Mutating a nanobody against a Pseudomonas aeruginosa toxin domain

The target is a polymorphic toxin type 46 domain-containing protein from Pseudomonas aeruginosa.

Target sequence: NAPGKNLWQYQSPGAPQGNWYTLSPRVQPTELGINPMGTNRAANTIEPKVLNSYRTTQKVEVLRSTAAPTDDFWSVKGQSYPAKGGAQQLFSNEKGSFGLLPREGS

Starting nanobody, numbered sequentially along its chain: QVQLQESGGGLVQPGGSLRLSCAASGSVSSIDNTGWYRQAPGKQRELVAAIASDGDTDYADSVKGRFTISRDNAKNTVYLQMNSLKPEDTAVYYCTAYSDLYNAQYWGQGTQVTVSS

Here is the predicted structure of the unmutated complex.
């Protein structure tokens, strides 16, 4: 992708940037095969995952795939969440090529 | 990219013990979380135990104090030690793993555990 492209990523509160992005802020976590709730490890609380906005700062190669259905047992301790999958997702391990944008309207 | 193979299931009397193993192969360095699910006939599949890459563990209330999950990273194997088994523990037990690298969940084929007098 060229510089200046907007991408989005759901993250547990306080979690570091991951490798998986979506092309739309309207995609729901269950469509990405993940639990909409996550764990804030610093506070030891269960909270909604945060949708962070990123903009590419240089040309980035990504891999595109369709998210599979899951039983998400990793997002929230003690919870198994049957997530639907089906949405398009983008993979990149080039975290430094993305700039985090300020959160809008939350 | 990750293959999971369970072993160690079988028939055991109430109060007995079994140790399940789940050997991982393929892209094993990509595994972040592993766990065990079980499914009894006519019931929904349920999470039994999970272990994170940092060693943090979690258990269903129905098995706490009786089951212990552990992980041997050198062997890429996850274990479920099941003690004080009850007829209610009868089910097919499935090993599962999640890889953040591939954003993918993997499943074994399942191993039958039967607890009967």
């Amino acid at each position: 992708n060229a510089p200046g492209k907007n991408l989005w990523q759901y993250q547990s509160p306080g979690a570091p940037q991951g490798n998986w992005y979506t092309l739309s802020p309207r995609v729901q976590p269950t469509e990405l095969g993940i639990n909409p709730m996550g764990t804030n490890r610093a506070a030891n609380t269960i909270e909604p995952k945060v949708l962070n906005s990123y903009r590419t700062t240089q040309k980035v190669e990504v891999l595109r795939s369709t998210a599979a259905p899951t039983d998400d047992f990793w997002s929230v301790k003690g919870q198994s969440y049957p997530a639907k999958g089906g949405a398009q997702q983008l993979f990149s391990n080039e975290k430094g090529s993305f700039g985090l944008l300020p959160r809008e309207g939350s | 990219q990750v293959q999971l193979q369970e072993s160690g299931g079988g028939l055991v009397q109430p109060g007995g013990s079994l140790r399940l193993s789940c050997a991982a192969s393929g892209s094993v360095s990509s595994i972040d979380n592993t766990g065990w699910y079980r499914q009894a006939p006519g019931k929904q599949r349920e999470l039994v135990a999970a272990i994170a890459s940092d060693g943090d563990t979690d258990y269903a209330d129905s098995v706490k104090g009786r089951f212990t999950i552990s992980r041997d990273n050198a062997k890429n194997t996850v274990y479920l030690q099941m003690n004080s088994l009850k007829p209610e523990d009868t089910a097919v037990y499935y090993c599962t793993a999640y890889s953040d690298l591939y954003n993918a969940q993997y499943w074994g084929q399942g191993t039958q555990v039967t607890v009967s007098s």

Every structure and every change in binding here comes from computation, not from measurement.

1. Relative to the starting nanobody, our first reference, is the Gly35Leu variant predicted to be a tighter or a looser binder? Much looser. Gly35, in CDR1, only grazes the target's Phe73, and with leucine there the complex can no longer be modelled reliably. Glycine has no side chain, so the likely explanation is that leucine takes up room the target's ring needs. Gly35 stays.

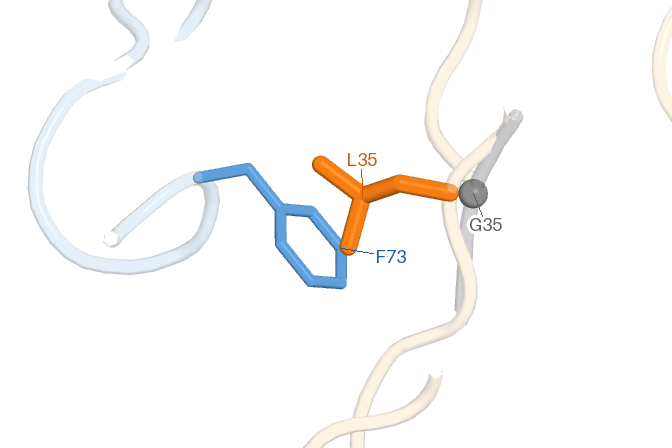
Gly35Leu laid onto the reference pose beside the target's Phe73, with the old residue in gray, the new side chain in orange and target residues in blue. Here and below, any dashes link polar atoms that lie close in one sampled model; the text counts only contacts that most of the models share.

2. Is Leu101Ala predicted to strengthen or weaken binding? Neither; predicted binding stays about the same. Leu101, in CDR3, rests against the target's Phe91, whereas alanine only brushes Phe91 and Trp20. Giving up that hydrophobic contact costs little, which suggests it bears little of the load. The reference keeps leucine.

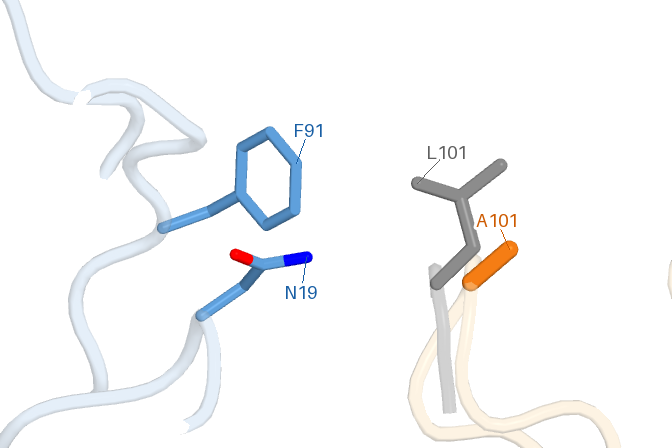
Leu101Ala with the target's Asn19 and Phe91.

3. Do Asp58His, Tyr98Trp and Tyr102Gly together strengthen binding? No, predicted binding gets far weaker, and no dependable pose emerges. In the reference, CDR2's Asp58 touches the target's Lys77 and hydrogen-bonds to its Gly78 backbone. In CDR3, Tyr98 lies against the target's Phe73 and Trp74, while Tyr102 skims its Trp20. A lost charge, a bulkier ring or a floppier loop could each be responsible, and none of the three mutations is kept.

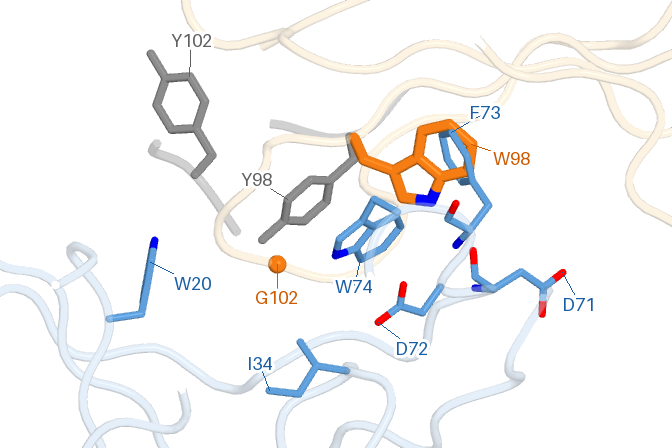
Tyr98Trp and Tyr102Gly laid onto the reference pose, with target residues including Trp20, Phe73 and Trp74.

4. What would you predict for target engagement with Asn103Ile? Probably much weaker engagement. Asn103, in CDR3, sits against the target's Trp20 and forms a hydrogen bond with its Gln89. Isoleucine's branched hydrocarbon side chain cannot make that bond, and the variant's placement on the target becomes uncertain. This site appears to want a polar group as well as contact with the ring. The mutation is dropped.

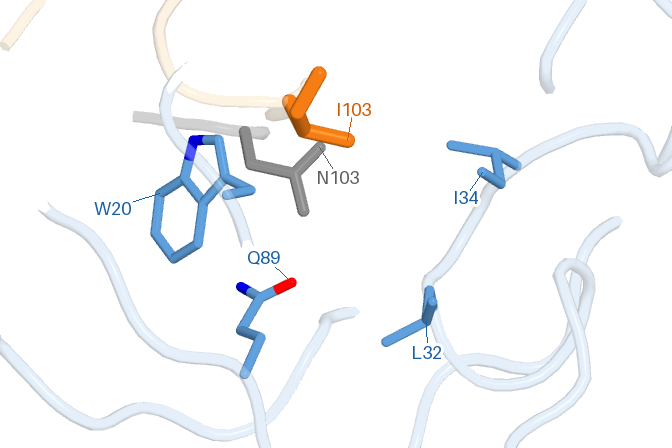
Asn103Ile with the target's Trp20, Leu32, Ile34 and Gln89.

5. Compared with the reference, is the Asp58Val variant expected to bind more tightly or more loosely? Far more loosely, with no trustworthy model of the complex. Valine removes the negative charge beside the target's Lys77 and the hydrogen bond to its Gly78 backbone. It also branches close to the main chain and may simply fit badly here; this round cannot separate shape from chemistry. The reference is unchanged.

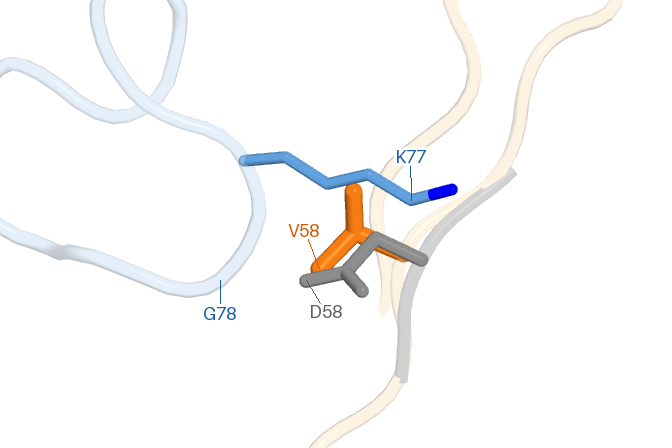
Asp58Val laid onto the reference pose near the target's Lys77 and Gly78.

6. Is Ala50Ser predicted to strengthen or weaken binding? It is predicted to weaken it. The methyl group of Ala50, in CDR2, meets the target's Phe73, and the serine variant has no clearly defined pose. Serine is hardly larger, so polarity is the likelier problem: a hydroxyl pressed against a phenyl ring gives up water without gaining a good partner. Serine is not adopted.

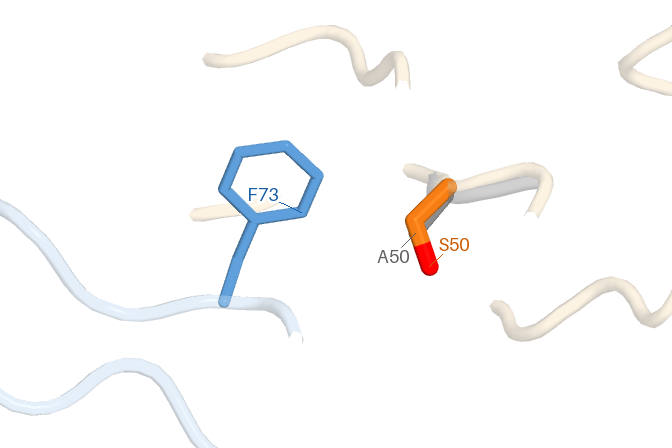
Ala50Ser next to the target's Phe73.

7. Does combining Asp54Trp, Asp58Glu and Leu101Ile strengthen binding? No, the prediction is much weaker binding, without a reliable arrangement of the two proteins. Tryptophan replaces a CDR2 acid lying at the fringe of the target's Arg41. Glutamate lengthens the acid that meets the target's Lys77 and Gly78, and isoleucine reshapes the side chain against its Phe91. Keeping the charge at 58 does not protect this combination, but no single culprit can be named. All three are discarded.

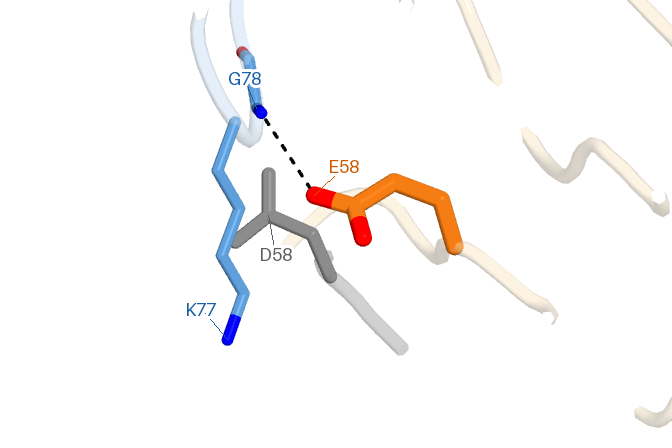
Asp58Glu with the target's Lys77 and Gly78.

8. What do you expect Asp56Ser, Asp58Glu and Asn103Gly to do to target engagement? They probably weaken it greatly, and the modelled docking is unreliable. Serine cannot form the salt bridge that CDR2's Asp56 makes with the target's Lys77, and glutamate shifts the other acid near that lysine. Glycine removes the side chain that reached the target's Trp20 and Gln89. Two separate patches are disturbed at once, so the loss cannot be apportioned. The reference stands.

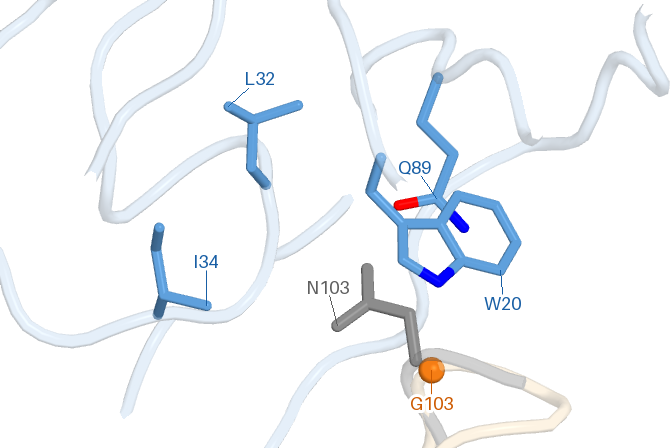
Asn103Gly laid onto the reference pose, with the target's Trp20, Leu32, Ile34 and Gln89.

9. Relative to the reference, is a variant with Asp58Arg, Tyr98Lys and Asn103Gly predicted to be a tighter or a looser binder? Much looser, with no convincing bound position. Arginine brings positive charge toward the target's Lys77, lysine replaces the ring lying against its Phe73 and Trp74, and glycine again forfeits the bond to its Gln89. Each is a plausible liability, though this round isolates none. None is carried forward.

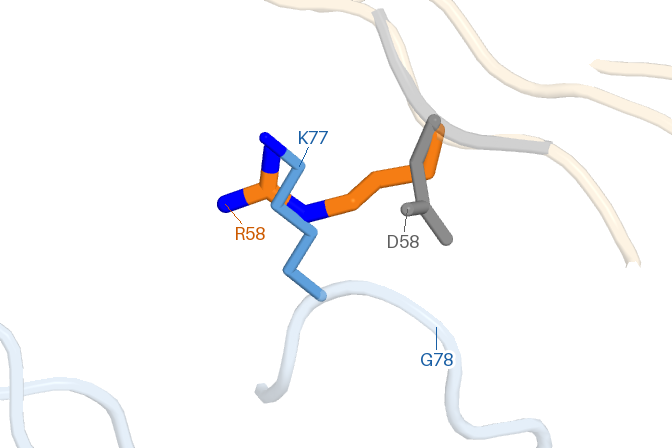
Asp58Arg laid onto the reference pose beside the target's Lys77 and Gly78.

10. Is the set Gly35Arg, Ala50Trp and Leu101Tyr predicted to strengthen or weaken binding? It is predicted to weaken it sharply, leaving the pose unresolved. Two tiny residues bordering the target's Phe73 become very large, and the leucine against its Phe91 becomes aromatic. Crowding around Phe73 would be consistent with round 1, although the tyrosine may contribute too. The set is rejected.

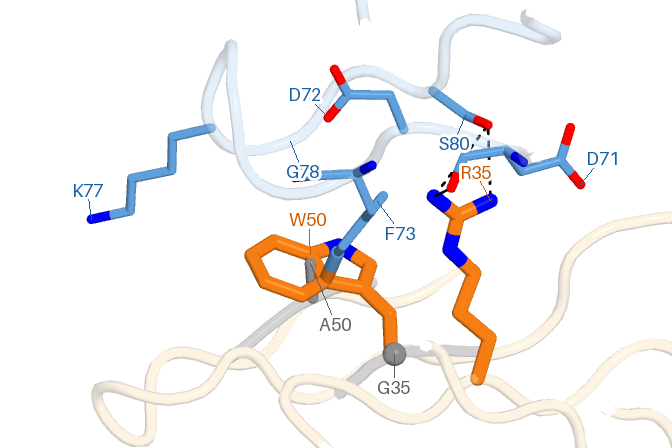
Gly35Arg and Ala50Trp among target residues including Asp71, Phe73, Lys77 and Ser80.

11. Does Tyr102Arg strengthen binding to the target? Yes, it is predicted to. Tyrosine at this CDR3 position makes only glancing contact with the target's Trp20, and arginine does the same. Arginine can interact favorably with aromatic rings, but the contacts do not explain the gain. Tyr102Arg becomes part of the reference.

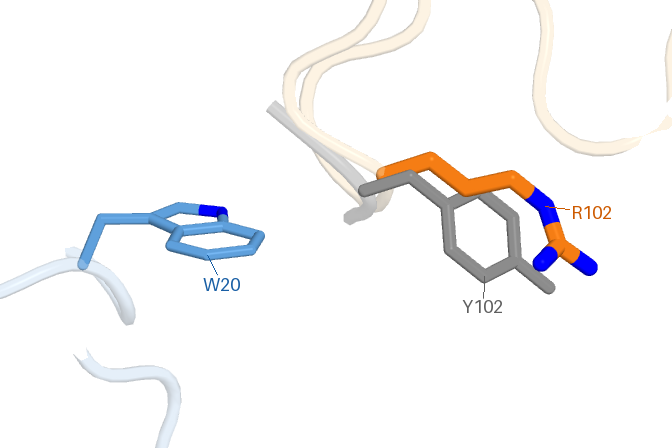
Tyr102Arg near the target's Trp20.

12. What is the likely consequence of Asp56His for target engagement? Probably far weaker engagement. Asp56 pairs its negative charge with the target's Lys77, and histidine, mostly uncharged at neutral pH, cannot replace that salt bridge. The complex no longer takes a well-defined form. Because this mutation comes alone, it supports the inference that the lysine needs an acidic partner here. Asp56 remains.

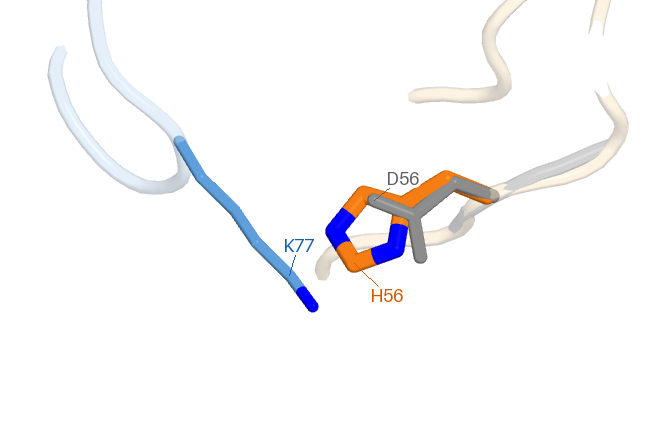
Asp56His laid onto the reference pose next to the target's Lys77.

13. Against the reference, is the Asn103Arg variant modelled as a tighter or a looser binder? Tighter. Like asparagine, arginine contacts the target's Trp20 and hydrogen-bonds to its Gln89, but it also lies against that glutamine. A long side chain with a polar tip seems to add surface contact while preserving the bond that isoleucine could not make. The new reference carries both Arg102 and Arg103.

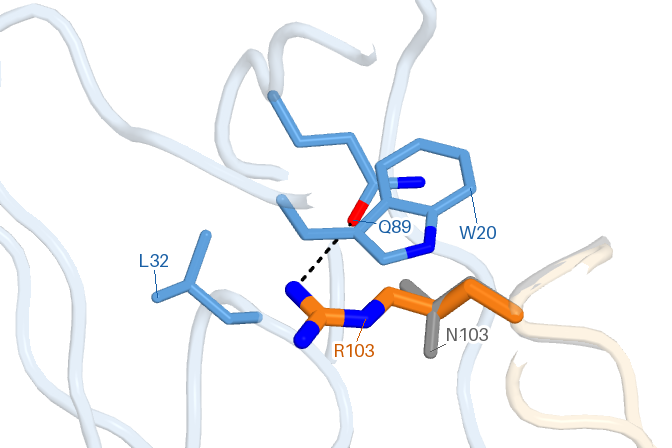
Asn103Arg with the target's Trp20, Leu32 and Gln89.

14. Is Asp100Glu predicted to strengthen or weaken binding? Neither; predicted binding is essentially unchanged. This CDR3 residue hydrogen-bonds to the target's Trp20 through its own backbone, both before and after the mutation. A main-chain bond plausibly cares little about one extra carbon in the side chain. The reference retains aspartate.

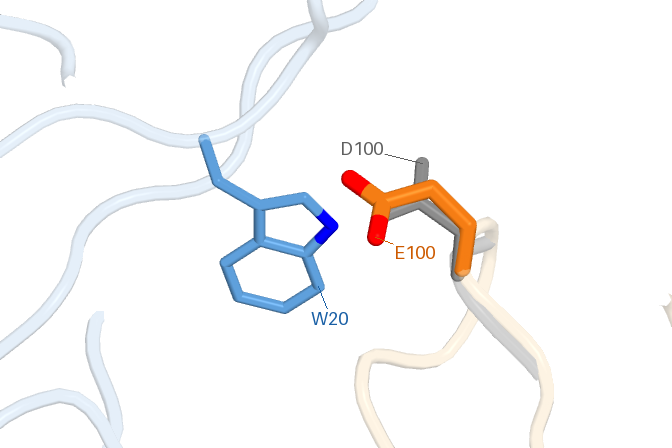
Asp100Glu beside the target's Trp20.

15. Does Tyr98Ser strengthen binding to the target? No, predicted binding falls steeply. Tyrosine's broad ring lies against the target's Phe73 and Trp74, and with serine no credible pose is found. Both residues have a hydroxyl, so the missing ring is the likely cause: a small polar side chain would leave these aromatic surfaces poorly covered. Tyr98 is kept.

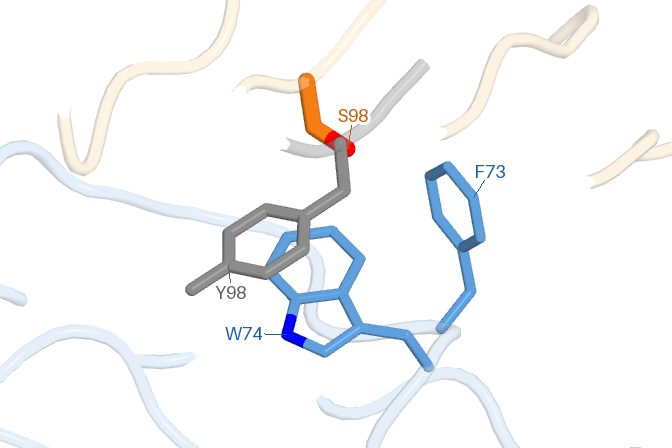
Tyr98Ser with the target's Phe73 and Trp74.

16. How would you expect Ala97Leu, Arg102Asp and Gln105Arg to affect target engagement? They probably weaken it severely, and the binder's position becomes doubtful. All three lie in CDR3. Leucine adds bulk where alanine just reaches the target's Phe73, and aspartate reverses the charge gained in round 11. Arginine replaces a glutamine that contacts the target's Thr70, Asp71 and Trp74 and hydrogen-bonds to the Asp71 backbone. Their separate effects are unknown, and all are set aside.

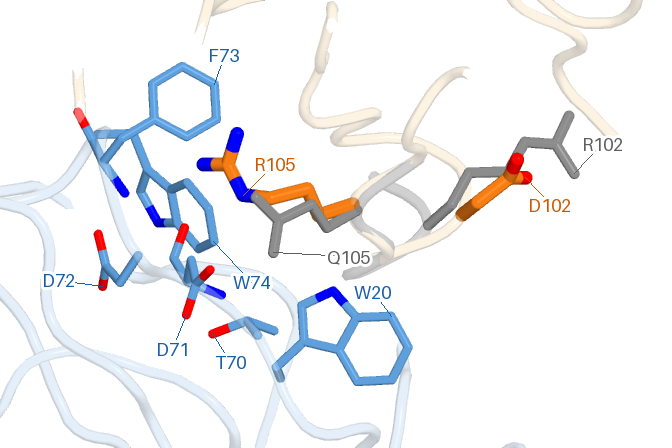
Gln105Arg and Arg102Asp laid onto the reference pose, with target residues including Trp20, Thr70, Asp71 and Trp74.

17. Relative to the reference, is the Tyr98Val variant predicted to bind more tightly or more loosely? Much more loosely. Valine still touches the target's Phe73 and Trp74, and the binder's Asp100 even gains hydrogen bonds to the target's Asn19 and Trp20. However, Arg103 loses its bond to the target's Gln89, and Gln105 loses contact with the target's Trp74. Taken with round 15, this suggests that tyrosine's ring both covers the aromatic pair and helps position CDR3. The reference keeps tyrosine.

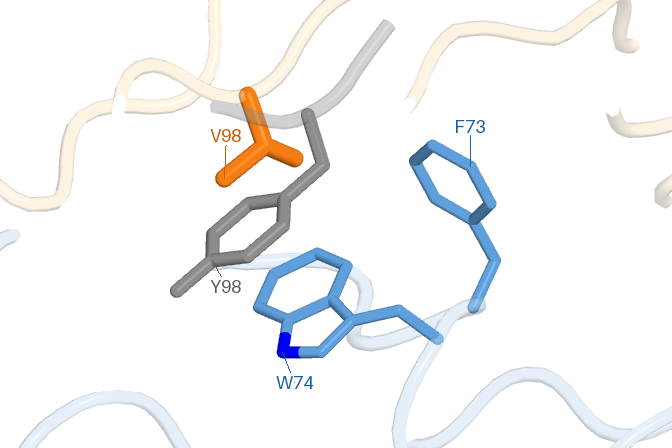
Tyr98Val with the target's Phe73 and Trp74.

18. Are Ala50Pro, Ala52Leu and Asp58Ala together predicted to strengthen or weaken binding? They are predicted to strengthen it. All lie in CDR2. Proline keeps a nonpolar contact with the target's Phe73, and leucine reaches its Trp74, where alanine had no steady contact. Ala58 still touches the target's Lys77 but gives up the bond to Gly78, so that bond is dispensable in this setting. The binder's Leu47 gains contact with the target's Gln79 and Ser80, and Asp56 now also rests against Lys77. Meanwhile, the binder's Thr57 loses its backbone hydrogen bond to Lys77, and Gln105 loses contact with Trp74. Fuller hydrophobic coverage may outweigh these losses, but no single mutation can be credited. All three are carried forward.

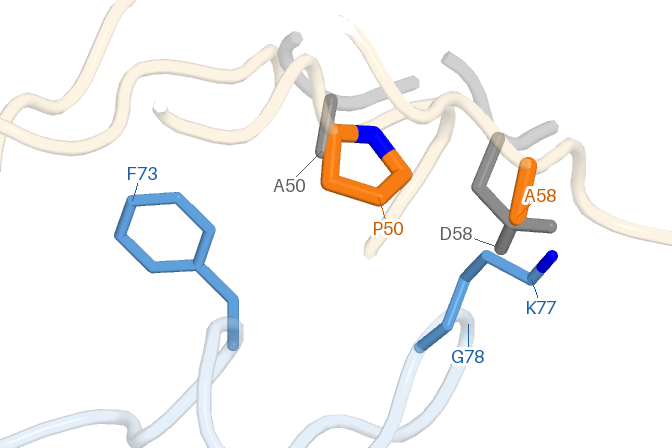
Asp58Ala and Ala50Pro with the target's Phe73, Lys77 and Gly78.

The best design overall carries Ala50Pro, Ala52Leu, Asp58Ala, Tyr102Arg and Asn103Arg. It is predicted to bind far better than the starting nanobody, with a confidently modelled interface.

Final sequence: QVQLQESGGGLVQPGGSLRLSCAASGSVSSIDNTGWYRQAPGKQRELVAPILSDGDTAYADSVKGRFTISRDNAKNTVYLQMNSLKPEDTAVYYCTAYSDLRRAQYWGQGTQVTVSS

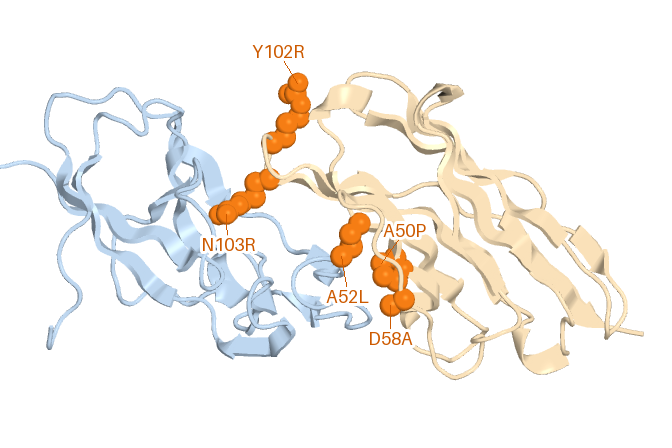
The whole final complex, with the target in pale blue, the binder in pale orange and the side chains that differ from the start as orange spheres.

What does this target want from a binder? The predictions favor close, largely nonpolar coverage of its Phe73 and Trp74. The binder's Tyr98 and Asn33 meet both rings, Tyr37, Leu47, Pro50 and Thr96 surround Phe73, and Leu52 reaches Trp74. The favored choices are tyrosine at 98, glycine at 35 and a compact nonpolar residue at 50.

Around this core, the predictions favor complementary polar groups. An acid at binder position 56 pairs with the target's Lys77, and arginine at 103 contacts its Trp20 while hydrogen-bonding to its Gln89. Arginine is also preferred at 102, for unclear reasons. In the final model, the binder's Arg45, Tyr37, Gln105 and Trp107 gather around the target's Asp71, with Arg45 forming a salt bridge, and Asp54 pairs with the target's Arg41. None of those binder positions was tested alone.

Binder positions 100 and 101 tolerate glutamate and alanine, respectively, and alanine works at 58 alongside Pro50 and Leu52. The predictions argue against bulk at 35, a hydroxyl at 50, losing the acid at 56, valine at 58, a small side chain at 98 and a purely hydrophobic one at 103.